The starting design is an antibody Fv modelled against the heat shock protein HslJ from Taibaiella.

Target sequence: MRYLLVLSLFALASCSATRQTGKSADTAAKASLKGTVWTLSRIPGTEMEKTRKPVTILLSDTSARYGGYGGCNGYGGDYVLNGDSLKLGEVLATMMACKPGSHTENNFFKALRETNMYQISGDKLLLKNGNTTLAELTRSKKD

Starting design: VH: QVQLQQSGAELVKPGASVKLSCKASGYFAEIFDMYWVKQRPGQGLEWIGEIDPYYGDTNFNEKFKSKATLTVDKSSSTAYMQLSSLTSEDSAVYYCTRESQIFYWGQGTLVTVSA VL: DIQMTQSPASLSVSVGETVTITCRASENIDGNLAWYQQKQGKSPQLLVYAATNLVDGVPSRFSGSGSGTQYSLKINSLQSEDFGSYYCQHATEDYMTFGGGTKLEIK

In silico complex, binder last:
């Protein structure tokens, strides 16, 4: 694996070149890509069944690892970040049996595998492939 | 990199209660469910229940609903299991385990119920 | 809930032999089965998930197989470090269940 520790998205908060948005810069300290728990809001073109708890992703700000709850199983992997380019690599998950007819986890994992870019606007995170939005997430409420 | 540190061994009398702790470390401690598993000496593994650290919601094996109470302290990333009305049947090692990419297991807590 | 019946309960074998441990589910579990190894005094360690997939770092002498209600863990060319107990596990969003375990003793 070419392990490039890409520090560029948080240039507003920590280091390196990032693609800027005016709104993201103003809220960067609270809505940074890394270190924020994001809750899945929508997968375009699909309907999401209600899951037991929110579907989430967290990208660690101390390592190149991510993880979360996929709708049924816990999951994680390694990420590569370079500017607006984000690759989430192989998604590894536990293998608990999901409820019959559920599809949110599979759709979400597919979105993660296909992600090559991201965009943050305020508290909203878009996972993208080129200009196509694969998943929309909202910054999770902290306790 | 996820580590689960469980509280030390307990020696308790029949009829008493005991509260076991499981402290999670690592960058995902506040996200993943905590599961509790019982293993009597020389016996197999038995699921007790689970707790969601974000909402505090629980789900129990019916056998343990009246025996075990699960709680979480979000600020310390520590899950707790209280076992009530102890009998010799409750003498066991109790594991906490956390689901992320795989199940990560604590080292276990031995509870001995002795008159 | 689905019951897991694991056999044998114990097995005494020599290094280099081939061992097969079986797990039967009371209903079709569609391959949602894991295998764990537990060495004495230690926590369970995952070997196989989704019936057939080896966890990274598990020796290739371990293999999982099966479908429907019948599943097996096979250990080829048993090594001295393989002794301990083995458990199958089935889990859903609603519950988790384990087989009764197999104690593997090395002569």
């Amino acid at each position: 694996m070419r392990y490039l520790l890409v520090l560029s998205l948080f240039a507003l908060a920590s280091c390196s070149a990032t693609r800027q948005t005016g709104k993201s810069a103003d809220t960067a300290a609270k809505a940074s890509l890394k270190g924020t728990v994001w809750t899945l809001s929508r997968i375009p073109g699909t309907e999401m069944e209600k899951t037991r708890k929110p579907v989430t992703i967290l990208l660690s700000d101390t390592s190149a690892r991510y993880g979360g709850y996929g709708g049924c199983n816990g999951y994680g992997g390694d990420y590569v970040l370079n500017g607006d380019s984000l690759k989430l690599g192989e998604v590894l998950a536990t293998m608990m049996a999901c409820k019959p007819g559920s599809h949110t986890e599979n759709n979400f994992f597919k979105a993660l595998r296909e992600t090559n870019m991201y965009q943050i606007s305020g508290d909203k995170l878009l996972l993208k492939n080129g200009n196509t939005t694969l998943a929309e997430l909202t910054r999770s409420k902290k306790d | 990199q996820v580590q689960l540190q469980q509280s030390g061994a307990e020696l308790v009398k029949p009829g008493a209660s005991v509260k076991l702790s499981c402290k999670a470390s690592g960058y995902f401690a506040e996200i993943f469910d905590m599961y509790w598993v019982k293993q009597r000496p020389g016996q197999g593994l038995e699921w007790i229940g689970e707790i969601d650290p974000y909402y505090g919601d629980t789900n129990f094996n019916e056998k343990f609903k009246s025996k075990a109470t699960l709680t979480v302290d979000k600020s310390s990333s520590t899950a707790y299991m209280q076992l009530s009305s102890l009998t010799s049947e409750d003498s066991a090692v109790y594991y906490c385990t956390r689901e992320s990419q795989i199940f990560y297991w604590g080292q276990g807590t031995l509870v001995t119920v002795s008159a | 809930d689905i019951q897991m019946t694991q056999s044998p309960a114990s097995l005494s074998v020599s290094v280099g032999e081939t061992v097969t441990i079986t797990c039967r589910a009371s209903e079709n579990i569609d391959g949602n089965l894991a295998w764990y190894q537990q060495k004495q005094g230690k926590s369970p360690q995952l070997l196989v998930y989704a019936a057939t997939n080896l966890v990274d770092g598990v020796p290739s002498r371990f293999s999982g197989s099966g479908s429907g209600t019948q599943y097996s863990l096979k250990i080829n060319s048993l090594q001295s470090e393989d002794f301990g107990s083995y458990y199958c596990q089935h889990a859903t969003e609603d519950y988790m269940t384990f087989g009764g375990g197999t104690k593997l003793e090395i002569k």

Each chain is numbered sequentially, and binder residues are marked heavy or light. CDR-H1 lies across the strands around target L58 and G67, while heavy D33, E50 and D52 form salt bridges with the basic pair of target R52 and K53. CDR-H3 meets the backbone at target G74, Y75 and T94, and the light chain covers the target loop from M95 to K99. All structures and binding outcomes here come from computation, not measurement. Each mutant is built on, and compared with, the best design so far, called the incumbent.

Heavy Y54 hydrogen-bonds to the backbone of target K141, and light T92 grazes target M96 and A97. Do heavy Y54W and light T92F improve complementarity? No, predicted binding is about the same, so neither is kept. The tryptophan trades the hydrogen bond for packing on target V37 and K142, and the phenylalanine reaches target K99. Contacts lost by CDR-H3 may offset these gains.

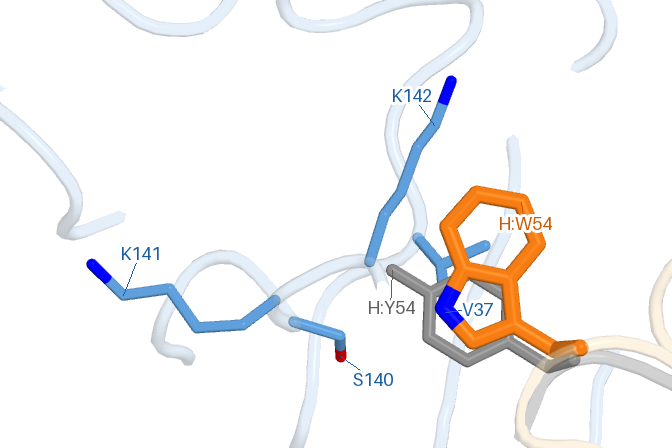
Heavy Y54W, with the old binder laid onto the new pose, shows the old side chain in gray, the new in orange, and target V37, K141 and K142 in blue. Here and below, any dashes link polar atoms that lie close in one sampled model; the text counts only contacts that most of the models share.

Heavy F28 rests against target L58, Y66 and G67, while light T92 skims target M96 and A97. Are heavy F28N and light T92I likely to harm binding? Yes, the pair is predicted to be harmful and is dropped. No reliable pose emerges, so contacts cannot assign the blame.

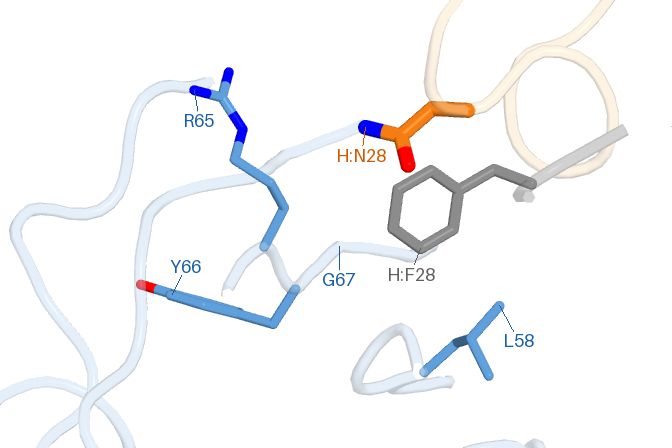
Heavy F28N is shown with target L58, R65, Y66 and G67.

Heavy E50 pairs with target R52, and heavy Q101 touches target G76 and L92 while bonding backbone to backbone with target T94. Would heavy E50S and Q101N hurt the interaction? No, it is expected to stay about level, and the incumbent stands. The serine finds no lasting partner and the asparagine keeps only target L92, suggesting that the salt bridge and backbone bond are dispensable here.

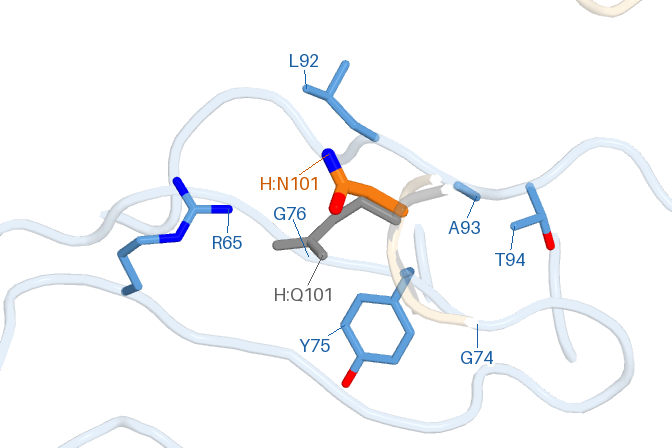
Heavy Q101N is shown with target G76, L92 and T94.

Does heavy F28N alone, removing the ring that lies on target L58, Y66 and G67, help or hurt? It helps predicted binding greatly, and this mutant becomes the incumbent. The asparagine still touches target L58 and now hydrogen-bonds to its backbone, while heavy E30 joins the packing there. An amide probably suits this exposed backbone better than a nonpolar ring. The earlier setback therefore points to light T92I, at least in that pairing.

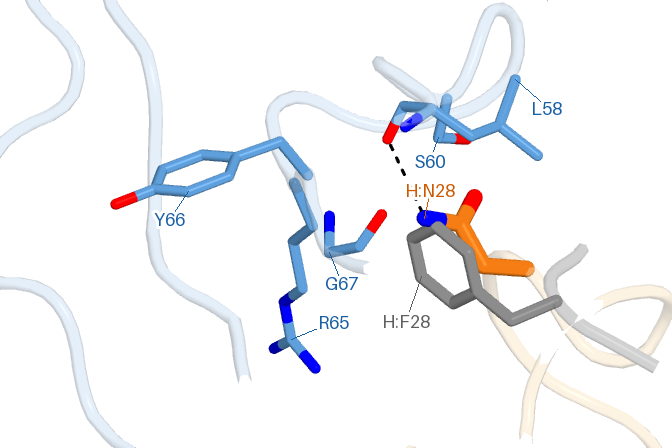
Heavy F28N is shown with target L58, S60, Y66 and G67.

Heavy S100 shares a backbone hydrogen bond with target Y75, heavy F103 contacts target T94, and light A50 contacts target M95. Do heavy S100T, heavy F103Y and light A50P improve the fit? No, predicted binding worsens sharply, and all are discarded. The proline stays on target M95, but the threonine loses the backbone bond and the tyrosine has no stable contact. Added bulk or stiffness may disturb the loops, though no single change can be blamed.

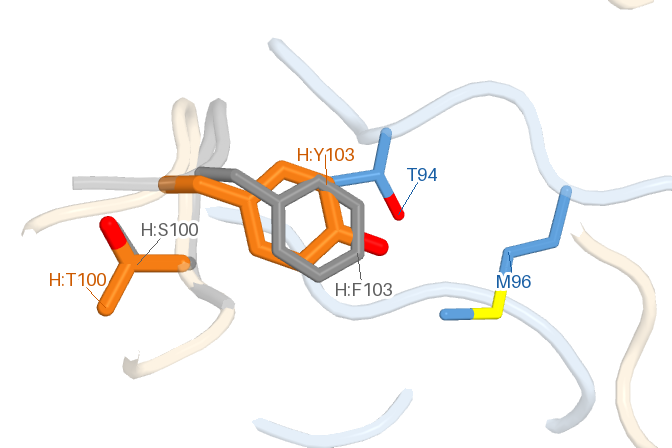
Heavy S100T and F103Y are shown with target T94 and M96.

Heavy Q101 now hydrogen-bonds to the backbone of target G76 and T94 and leans on target L92. Is heavy Q101T likely to be harmful? Yes, it is predicted to be very harmful here, and the incumbent stays. The threonine retains only target L92. Heavy N28 and S100 also lose their bonds to the target backbone. Since asparagine was tolerated at heavy 101, this wider disturbance may matter more than the shorter side chain itself.

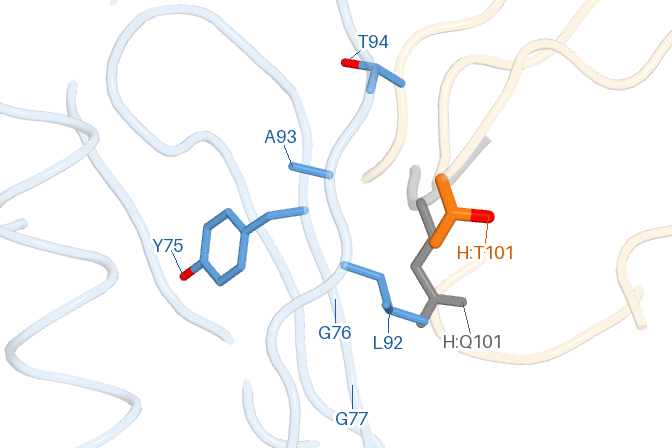
Heavy Q101T is shown with target G76, L92 and T94.

Heavy D33 forms a salt bridge with target K53, and light T92 sits against target A97. Could heavy D33S and light T92D hurt the interaction? Yes, the modelled loss is large, and neither is retained. The new aspartate still meets target A97, but the serine offers target K53 only a hydrogen bond. The pose shifts and CDR-H1 loses contacts with target L58, possibly because the charge pair helped position that loop.

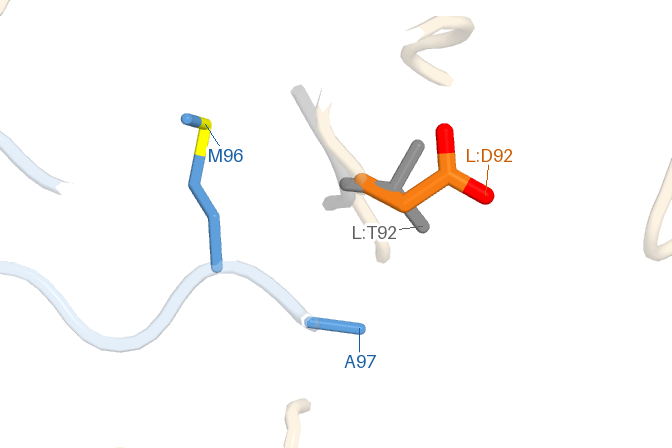
Light T92D is shown with target M96 and A97.

Heavy Y27 lies against target R65, and heavy I31 against target L58. Do heavy Y27L and I31V help or hurt? They hurt predicted binding badly and are set aside. The leucine contacts target S60, R65 and Y66, while the valine meets target V37 instead of L58. Heavy N28 loses its bond to target L58, suggesting that the smaller side chains seat the loop differently.

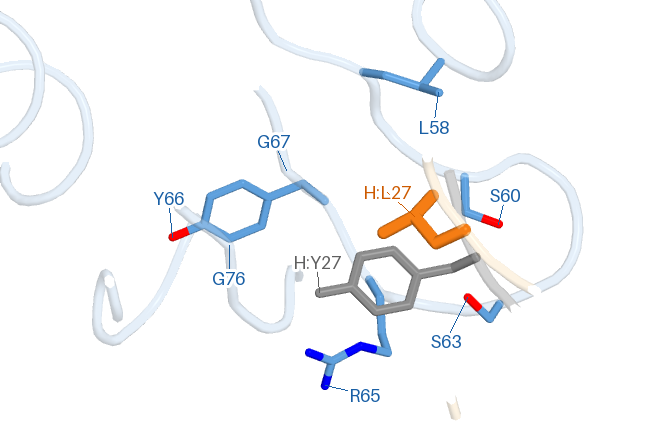
Heavy Y27L is shown with target L58, S60, R65 and Y66.

Heavy S100 bonds through its backbone to target Y75, and light N32 touches target A97. Do heavy S100G and light N32Y improve complementarity? Yes, predicted binding improves, and both carry forward. The tyrosine spreads across target M95, M96 and A97, and heavy F103 regains target M96. The glycine only brushes the target, and heavy E99 loses target T94 and M96. An aromatic ring covering the methionines plausibly outweighs those losses, although neither change is tested alone.

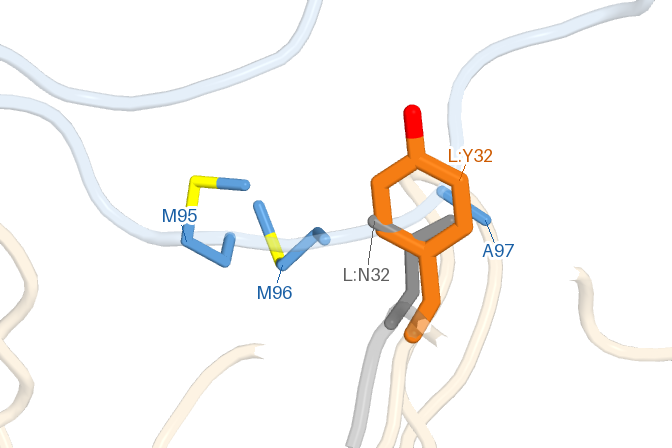
Light N32Y is shown with target M95, M96 and A97.

Heavy F32 covers target G67 and G68, heavy Y55 rests on target P54, and heavy Q101 meets target G76, L92 and T94. Are heavy F32Y, Y55F and Q101T likely to harm binding? No, together they are predicted to be beneficial, giving a new incumbent. The tyrosine adds a hydrogen bond to the backbone of target Y75, and the phenylalanine extends its packing to target T56. The threonine keeps target G76 and L92 but loses the bond to T94. Its earlier cost may be offset by the accompanying changes or eased by the flexible heavy G100 next door.

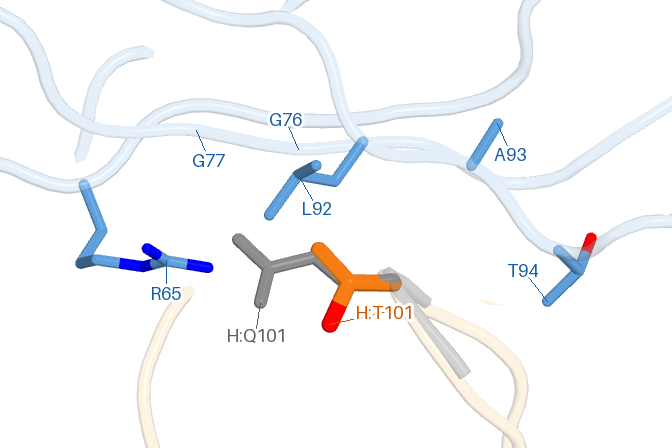
Heavy Q101T is shown with target R65, G76, L92 and T94.

Heavy I31 contacts target V37 and L58, heavy F55 target P54 and T56, and light Y32 target M95 through A97. Would heavy I31T, heavy F55I and light Y32S hurt the interaction? Yes, they are expected to hurt it severely, and the incumbent holds. The pose is too uncertain to read, but stripping nonpolar surface from several patches at once is a plausible cause.

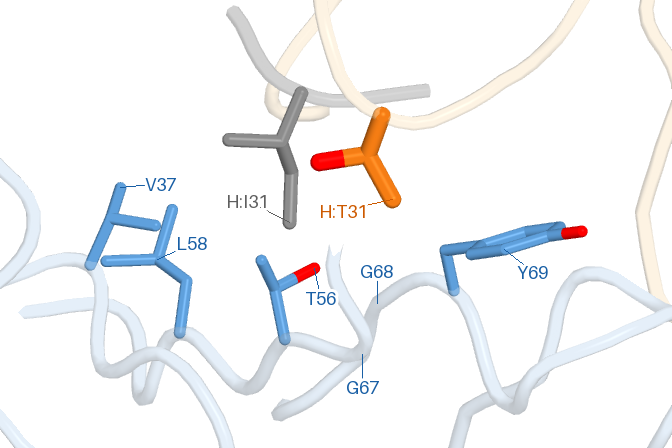
Heavy I31T is shown with target V37, T56 and L58.

Does light T92D alone, replacing the threonine beside target A97, help or hurt? Neither: computed binding hardly moves, and the change is not kept. The aspartate preserves that contact, and backbone bonds gained by heavy Y32 and G100 bring no clear benefit. This suggests heavy D33S drove the earlier loss, though the incumbent has since changed.

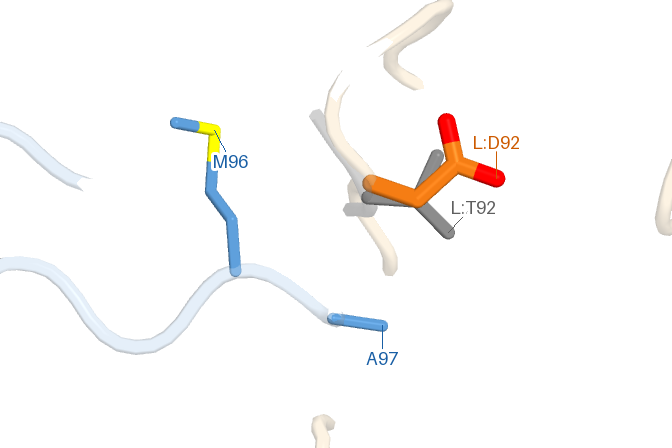
Light T92D is shown beside target M96 and A97.

Heavy N28 hydrogen-bonds to the backbone of target L58 and G67, and heavy D33 pairs with target K53. Do heavy N28T and D33Y improve the fit? No, predicted binding worsens, so both are dropped. The threonine contacts target L58, Y66 and G67 without those bonds. The tyrosine lies against target K53 and Y69, bonding to the latter through its backbone, but neither it nor heavy D52 forms a salt bridge with the lysine. Packing seems a poor substitute for the lost polar contacts.

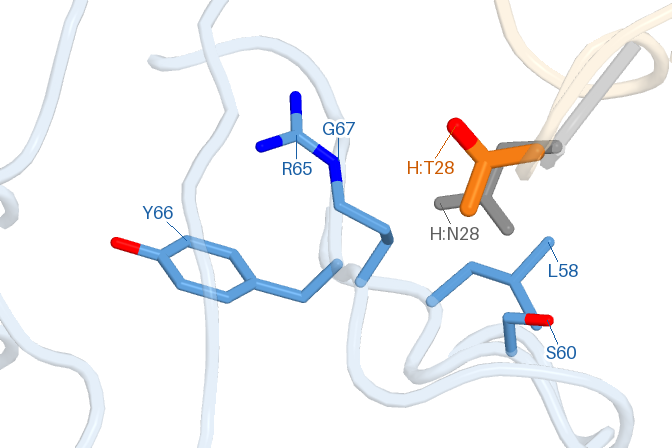
Heavy N28T is shown with target L58, Y66 and G67.

Heavy I31 touches target V37 and L58, heavy I102 grazes target T94, and light A91 meets target M96 and bonds to the backbone of target A97. Are heavy I31T, heavy I102N and light A91P likely to be harmful? Yes, predicted binding falls, and none is kept. The proline preserves the alanine's contacts, but the threonine loses target V37 and the asparagine has no steady partner. Heavy N28 again loses its bond to target L58, which may contribute.

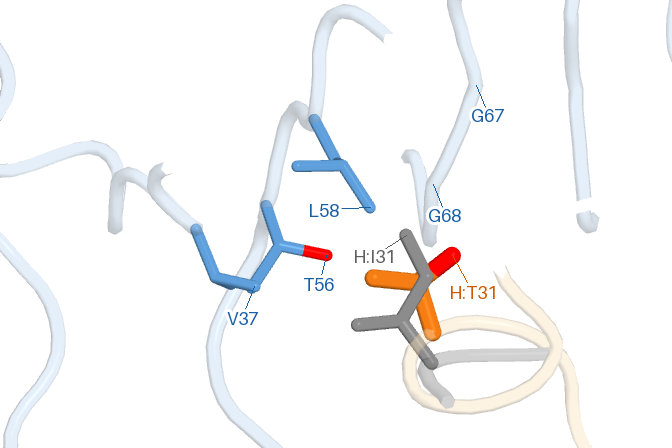
Heavy I31T is shown with target V37, L58, G67 and G68.

The best design overall carries heavy F28N, F32Y, Y55F, S100G and Q101T, plus light N32Y. It is predicted to bind far better than the start, with a confidently modelled interface.

Final design: VH: QVQLQQSGAELVKPGASVKLSCKASGYNAEIYDMYWVKQRPGQGLEWIGEIDPYFGDTNFNEKFKSKATLTVDKSSSTAYMQLSSLTSEDSAVYYCTREGTIFYWGQGTLVTVSA VL: DIQMTQSPASLSVSVGETVTITCRASENIDGYLAWYQQKQGKSPQLLVYAATNLVDGVPSRFSGSGSGTQYSLKINSLQSEDFGSYYCQHATEDYMTFGGGTKLEIK

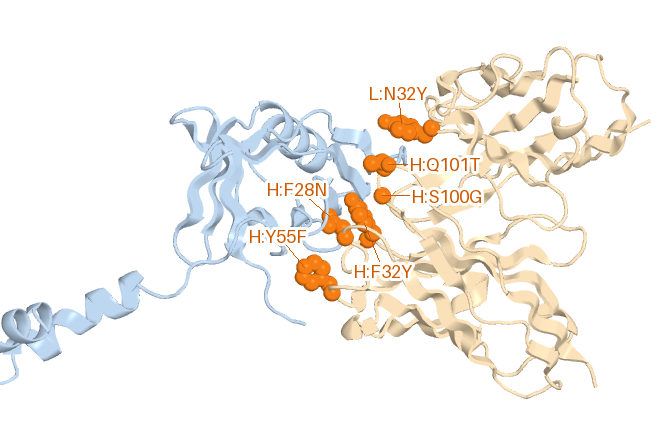
The final complex shows the target in pale blue and the binder in pale orange, with side chains that differ from the start as orange spheres.

Against HslJ, the predictions most clearly favor asparagine at heavy 28, where an amide can bond to the backbone of target L58 and G67. Every mutant seen to lose its bond to target L58 fares worse. Nearby they favor keeping heavy Y27 against target R65, a nonpolar heavy I31 on target V37 and L58, and acidic heavy D33 and D52 facing target K53.

With evidence only from combined changes, they also favor tyrosine at heavy 32 to reach the backbone of target Y75, phenylalanine at heavy 55 over target P54 and T56, tyrosine at light 32 across target M95 and M96, and glycine at heavy 100. Heavy 50 and 54 appear more forgiving, as does light 92 apart from isoleucine, while threonine at heavy 101 depends on its surroundings. The predictions argue against giving up the charge pairing with target K53, shrinking several nonpolar side chains at once, or gaining packing at the cost of pulling CDR-H1 off target L58.